# Refining a minibinder against a Roseibacillus rhodanese domain

The target is a rhodanese domain-containing protein from Roseibacillus.

Target sequence: MISSLPDPDRSMKELLREFPSARRALFADFHIGGCQSCAFSEEDTLAEVCRQHELAVTAVQETILRSHEQEQALLVPPLSLKEEMRKENPPLLVDVRTREEHEAVALPGSQLLTESTLGALTASDPTARIILYDHTGKTVLDQVSWFRGHGLKETFALAGGIDAYAREADPSLPRYRLELD

Starting binder: MVERAEVEIKEVLEGMADARIRELDKNGRVLKEREMFINAENFERYEYDKEEEVVTLYFRGYVQEFYFNQHIRLQ

Predicted starting complex, target first:
């Protein structure tokens, strides 16, 4: 399959929505932006940002696409996880949400990440397949990075979190919202 | 009446930390408390918005918001 190259005439806002990994990759490779001193306007196009930093658009496009492909390789779709859970040696499921969320609804067979369960995981078989999940998949990859950086190289994340799993793979699992009063 | 927030970070393993996020009144009484694990290797700072009752945790490359007045509604 040929992946579409990031469109250089699209705004950075739109581009970062389509390629969430790009924010970190652009900083790491080209010193574009940053946590507290983002130098570019989100309304600038990718082409404009490249011009401002005297960078070839193609080099920046390649970095964005590569980082996206790397991130996608860490994600397990809900239907794929459902299939894995049916096998004799299913992956370890680890919930990185709050205890309150875990007690309200959790993937069957999953364990909440706590001091105790983290200790057990890091002391276990480093080749174990581990799938971390959060509510909607938005923050879990930071935890995946930690696990992989500490020897658990077969750690992945559930794409879209438990919400996507309930929607797409297991309709008996309740969905929930975090509501403000 | 809420006045401020505190984020206490206790490192459990290298970089993985238990964060206790507290909302306090003017007398220092804890009104609400939540606990979550964070990757503290990337954690930089936090801010509190008293009006919205939200703590924003700033990490290298992303932010995470935590709302004290949020609750779980099953569908």

All structures and outcomes here are computed, not measured in the lab.

## Round 1

Q: What do the binder swaps R45S and Q75W do?

A: They are predicted to be neutral, so the starting design remains the running best. At the binder's tip, Trp75 keeps glutamine's backbone hydrogen bond with target Arg175 and spreads onto Tyr176 and Arg177, for no evident gain. Binder position 45 hardly reaches the target with either side chain.

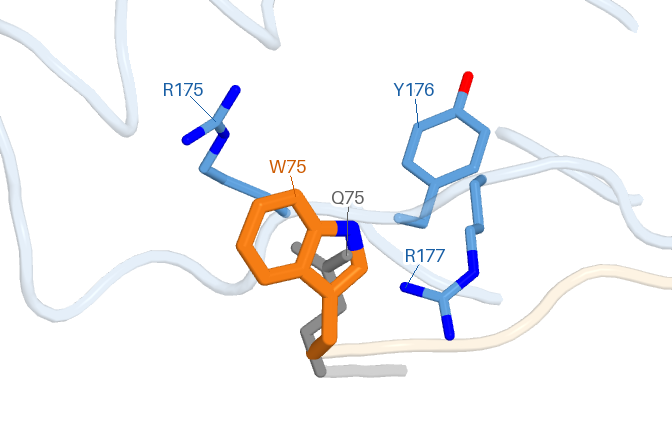
Q75W beside target Arg175, Tyr176 and Arg177, with the old side chain gray, the new one orange and target residues blue. Throughout, dashed lines are the polar contacts of just the one model drawn; only those that persist from model to model count as bonds in the text.

## Round 2

Q: How does the binder fare with E14P and Q70E?

A: It ranks better and becomes the running best. Loop residue Pro14 keeps the backbone hydrogen bonds to target Trp146 and His150, and may stiffen the loop. On the binder's last strand, Glu70 lies against target Leu178 and Leu180, where glutamine engaged only Leu178. Either swap could be responsible.

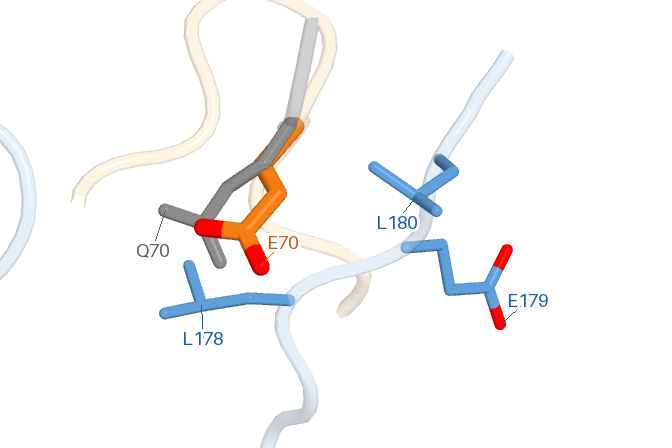
Q70E with target Leu178, Glu179 and Leu180.

## Round 3

Q: What happens with F37M and Y62R?

A: Computed binding goes up sharply, and both swaps carry forward. On binder strand 6, Arg62 turns tyrosine's hydrogen bond to target Asp142 into a salt bridge, a natural match for an acid. On strand 3, Met37 gives up phenylalanine's contacts with target Glu115 and Leu118 but keeps Leu113, Thr114 and a backbone hydrogen bond to Gln143. The charge pair is an appealing explanation, though neither swap is tested alone.

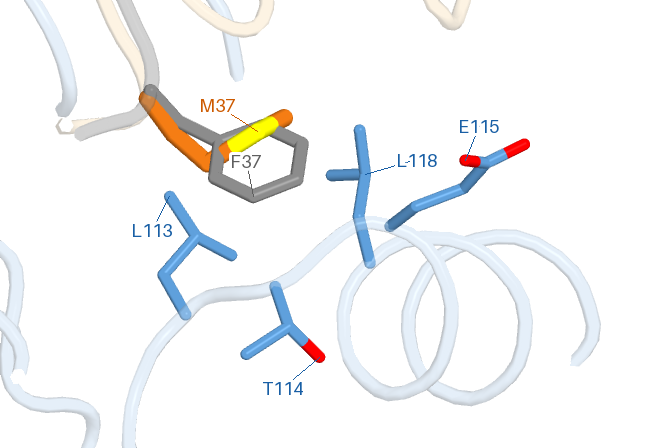
F37M with target Leu113, Thr114, Glu115 and Leu118.

## Round 4

Q: What about R62N, H71W and R73Q together?

A: This design ranks far worse and is dropped. Binder Asn62 still hydrogen-bonds to target Asp142 but cannot form the salt bridge. On the binder's last strand, His71 and Arg73 had paired backbone to backbone with target Glu179 and Arg177. That pairing disappears, along with Arg73's salt bridge to Glu179. The binder shifts, placing bulky Trp71 near target Glu101 and His135, and Gln73 against Pro174 and Tyr176.

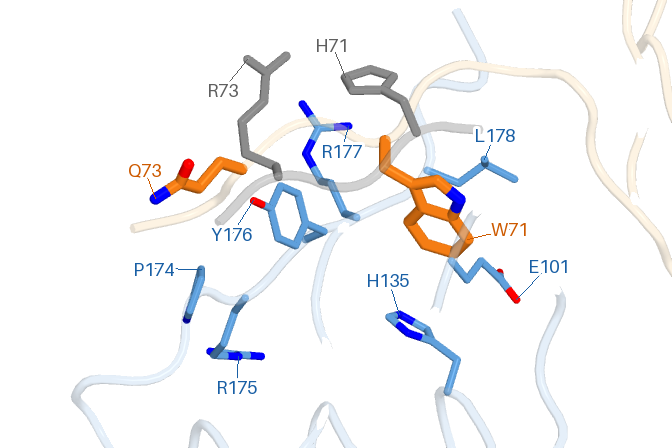
H71W and R73Q, with the old binder laid onto the new pose, near target Glu101, His135 and Pro174 through Leu178.

## Round 5

Q: Where do M36R and N39K, both on strand 3, leave the design?

A: Far lower in the ranking, so neither stays. Binder Asn39 had hydrogen-bonded to the backbone of target Asp142. The longer lysine remains against Asp142 and Trp146 but bonds to Ser145 instead, perhaps a poor substitute. Binder Arg36 trades methionine's contact with target Arg97 for Thr98 and a hydrogen bond to the Val96 backbone.

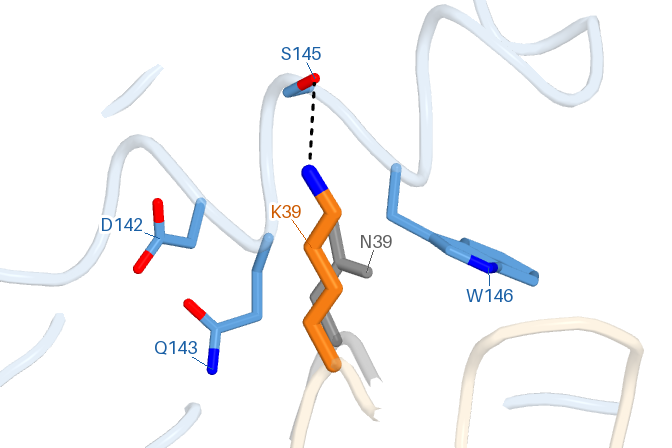
N39K with target Asp142, Gln143, Ser145 and Trp146.

## Round 6

Q: What is the effect of E35D and E70N?

A: The pair is predicted to be strongly deleterious and is discarded. Both binder side chains get shorter. Asp35 loses a faint contact with target Thr98, while Asn70 only grazes the target leucines, Leu178 and Leu180, that glutamate rested against. Next door, binder His71 loses part of its hold on target Glu179, suggesting that reach at position 70 helps seat the strand.

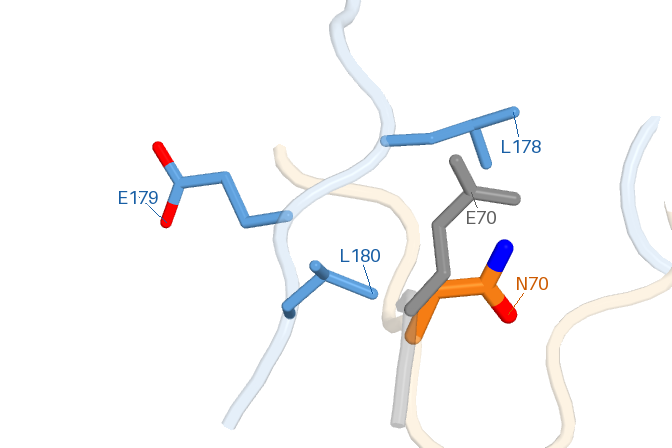
E70N with target Leu178, Glu179 and Leu180.

## Round 7

Q: Do N69Q and I72L change anything?

A: The ranking barely moves, and the running best stands. Binder Gln69 loses asparagine's backbone pairing with target Asp181. Binder Leu72 keeps isoleucine's contacts with target Glu101, Ala104 and Tyr176, exchanging Glu100 for Leu178. This patch seems to accept either branched hydrophobic side chain.

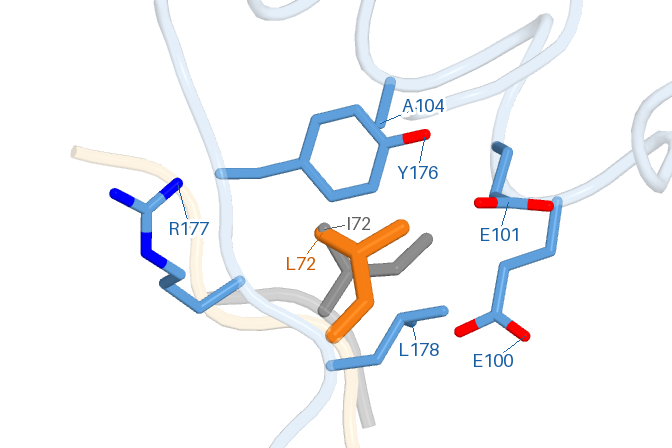
I72L among target Glu100, Glu101, Ala104 and Tyr176 through Leu178.

## Round 8

Q: How do M16I, M37T and N39D play out?

A: Computed binding goes down steeply, and all are rejected. On binder strands 2 and 3, Ile16 and Thr37 both lose the methionines' contact with target Gln143, and Thr37 also lets go of Thr114. Binder Asp39 loses the hydrogen bond to target Asp142 and merely brushes Trp146. Shorter side chains and repulsion between the aspartates could both contribute.

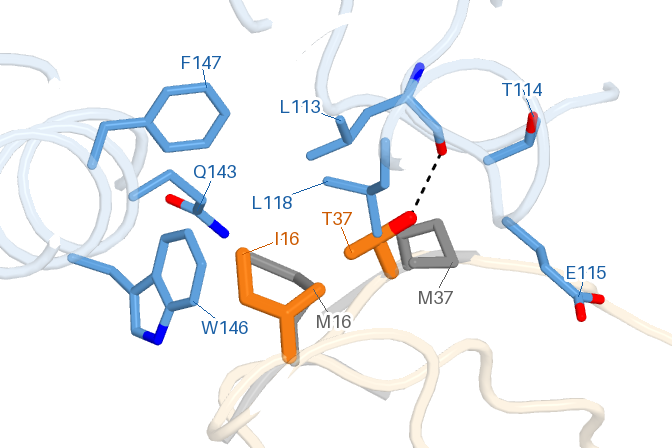
M37T and M16I with target Leu113 through Glu115, Leu118, Gln143, Trp146 and Phe147.

## Round 9

Q: What comes of I72M and R73W on the last strand?

A: They are predicted to be harmful and are not kept. Binder Trp73 lies along target Arg175 to Arg177, but lacks arginine's salt bridge to Glu179 and its backbone pairing with Arg177. Binder Met72 stays by target Tyr176 while leaving Glu100, Glu101 and Ala104 for His135. As in round 4, the pose shifts, hinting that Arg73 helps hold the strands in register.

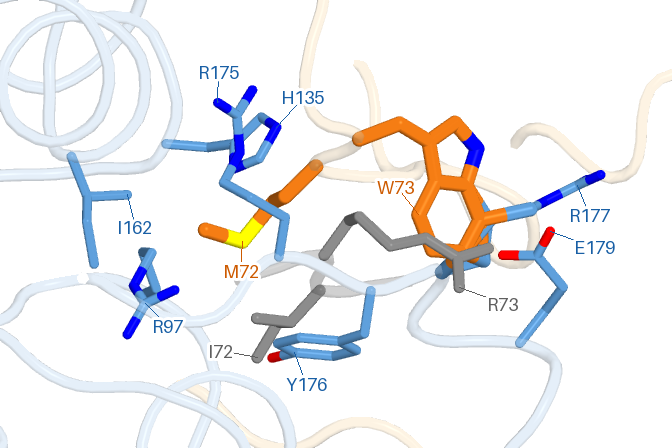
R73W and I72M, with the old binder laid onto the new pose, near target residues including His135, Arg175, Tyr176, Arg177 and Glu179.

## Round 10

Q: How does the design respond to L13P and H71Y?

A: It ranks lower, so the running best is unchanged. On binder strand 1, Pro13 keeps leucine's contacts with target Leu118 and Trp146 but falls short of Thr122. Binder Tyr71 preserves the backbone pairing with target Glu179 but loses histidine's hydrogen bond to Asp181. Either loss may matter, as may proline's generally poor fit in strands.

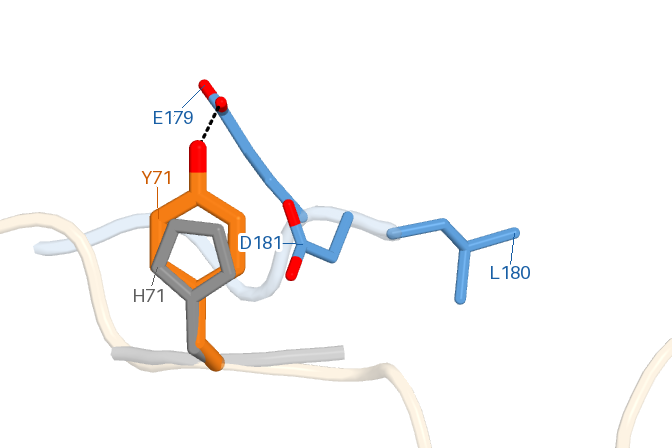
H71Y with target Glu179, Leu180 and Asp181.

## Round 11

Q: What do R60I and E70R bring?

A: They are predicted to be harmless, but offer no gain and are left out. In a binder loop, Ile60 keeps the contact with target Phe27 and adds Gly34. Binder Arg70 reaches target Leu178 and Leu180, as glutamate does. Taken with round 6, this suggests that length matters more than charge at position 70.

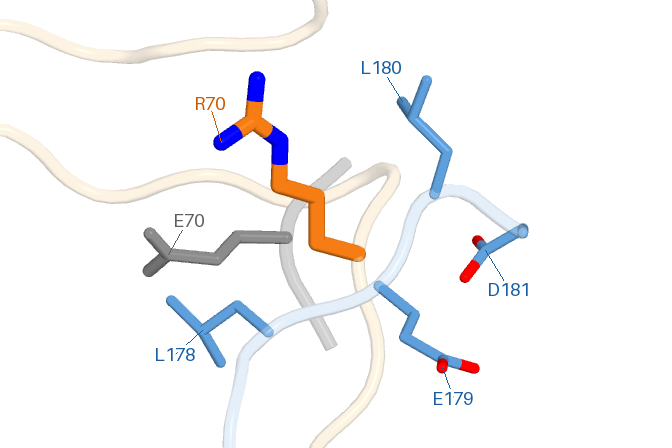
E70R with target Leu178 through Asp181.

## Round 12

Q: And M37I with H71R?

A: Computed binding stays about level, and neither is adopted. Binder Ile37 still meets target Leu113 and Thr114, though the backbone hydrogen bond to Gln143 goes. Binder Arg71 keeps the backbone pairing with target Glu179 and replaces histidine's hydrogen bond to Asp181 with a salt bridge. Gains and losses may cancel.

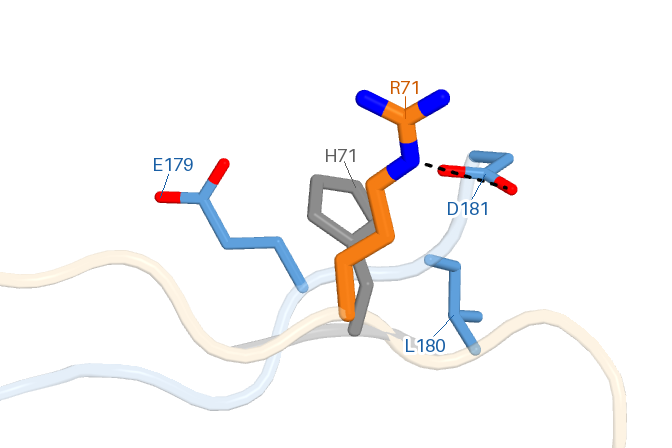
H71R with target Glu179, Leu180 and Asp181.

## Round 13

Q: What follows from P14E and E35D?

A: The pair is predicted to be neutral, and the running best holds. Binder Glu14 keeps the backbone hydrogen bond to target Trp146 and now reaches His150 with its side chain. Binder Asp35, like glutamate, only skims target Thr98. Unless these swaps offset each other, position 70 becomes the likelier cause of the outcomes in rounds 2 and 6.

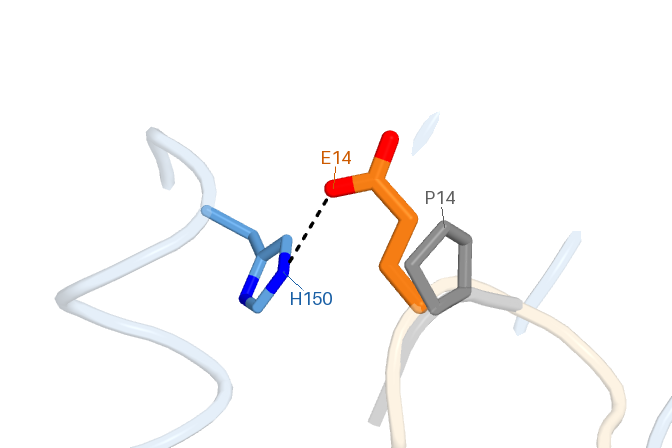
P14E beside target His150.

## Round 14

Q: What does pairing M16L with E70R do?

A: The design ranks far lower and is set aside. Binder Leu16 retains target Leu118 and Trp146 but loses methionine's contact with Gln143, while Arg70 sits along target Leu178 to Leu180 as before. Since round 11 tolerates E70R, suspicion falls on M16L. An unbranched chain may fit better here. Losing Gln143 is probably not the whole story, since that contact also vanishes in neutral round 12.

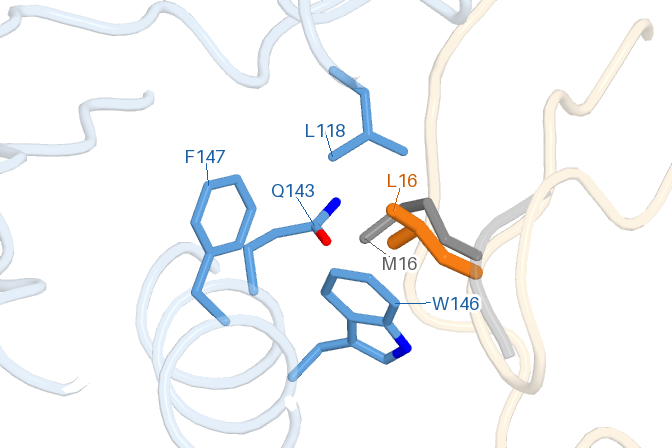
M16L with target Leu118, Gln143, Trp146 and Phe147.

## Round 15

Q: How do P14G and H71K compare with the running best?

A: Computed binding goes down, so both are dropped. Binder Gly14 keeps the backbone hydrogen bond to target Trp146 but loses the one to His150. Binder Lys71 pairs with target Glu179 and forms a salt bridge to Asp181, much like the arginine tolerated in round 12. A floppier glycine loop is therefore a plausible cause, though lysine is not cleared.

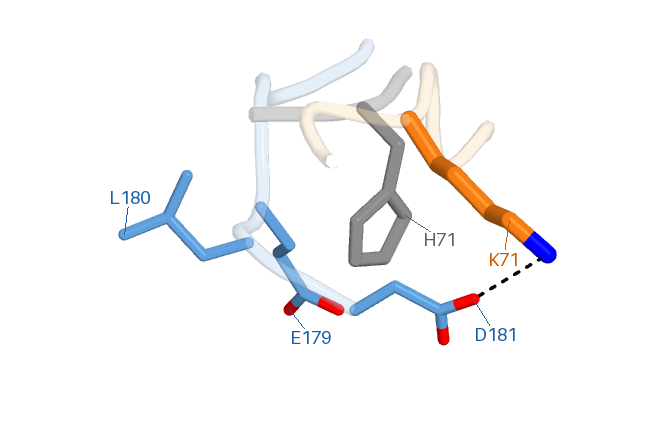
H71K with target Glu179, Leu180 and Asp181.

## Round 16

Q: What about L13M, E23T and E52K?

A: They are predicted to be beneficial, giving a new running best. Binder Met13 touches target Leu118, Thr122 and Trp146, just as leucine did, and binder positions 23 and 52 make no lasting contact before or after. Elsewhere, binder Glu35 gains backbone pairing and a salt bridge with target Arg99, and the binder's Gly15 backbone bonds to target Trp146, while a few other contacts fade. The swapped residues' own contacts do not explain the gain.

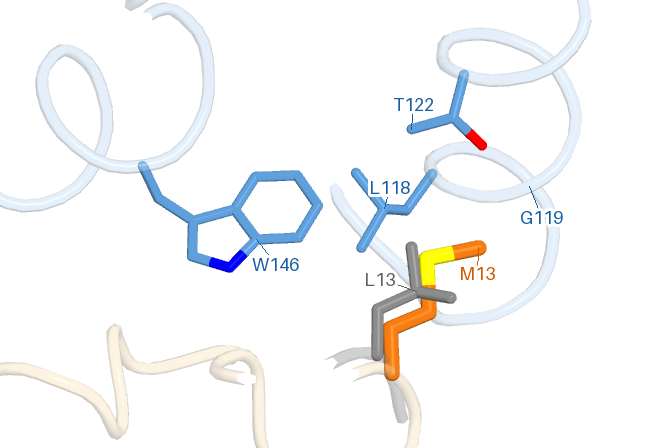
L13M with target Leu118, Gly119, Thr122 and Trp146.

## Round 17

Q: What happens with F59I, E70Q and H71R?

A: The design ranks worse and is not kept. Binder Arg71 retains backbone pairing with target Glu179 but loses histidine's other hydrogen bonds, this time without a salt bridge to Asp181, which may explain the drop. Binder Gln70 settles on target Leu178, which glutamate only grazes in the running best. Binder position 59 stays at the fringe of target Asp142.

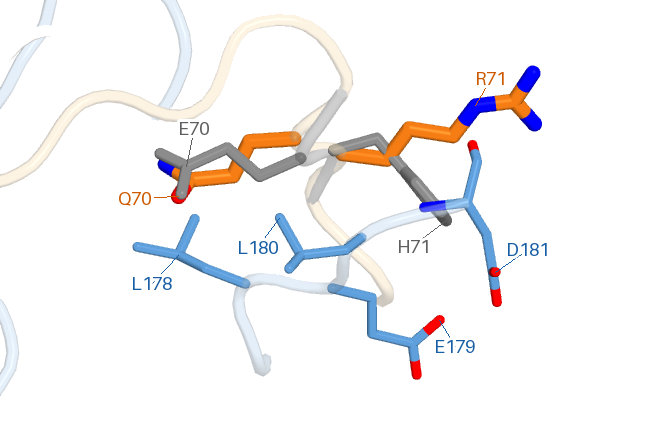
H71R and E70Q with target Leu178 through Asp181.

## What this target wants from a binder

The overall best comes from round 16 and ranks far better than the start. It carries L13M, E14P, E23T, F37M, E52K, Y62R and Q70E.

Final binder: MVERAEVEIKEVMPGMADARIRTLDKNGRVLKEREMMINAENFERYEYDKEKEVVTLYFRGRVQEFYFNEHIRLQ

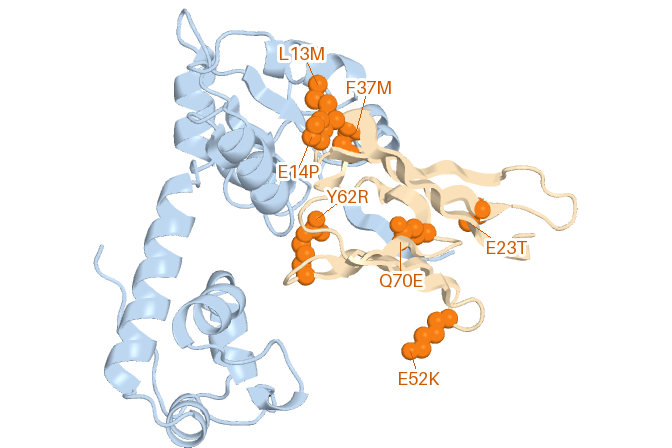
The final complex, with the target pale blue, the binder pale orange and side chains that differ from the start as orange spheres.

The predictions favor a binder strand paired backbone to backbone with target Arg175 to Glu179. Along it, they favor a fairly long side chain at 70, a hydrogen-bonding histidine at 71, a branched hydrophobic residue at 72, and arginine at 73 to meet target Glu179.

Against the target surface around Leu113, Leu118 and Trp146, they favor flexible hydrophobic side chains: binder Met13, Met16 and Met37, with Met16 apparently hard to replace. The binder loop at 14 and 15 supplies backbone hydrogen bonds. Around target Asp142, the preferred binder partners are a short, neutral hydrogen-bond donor, Asn39, and a positive charge, Arg62. Binder Glu35 adds a charge pair with target Arg99.

The predictions disfavor designs with proline at binder position 13, glycine at 14, branching at 16, a charge at 39, asparagine at 62 or 70, or large aromatics at 71 or 73. Every swap comes with at least one other, so these preferences for single positions remain inferences.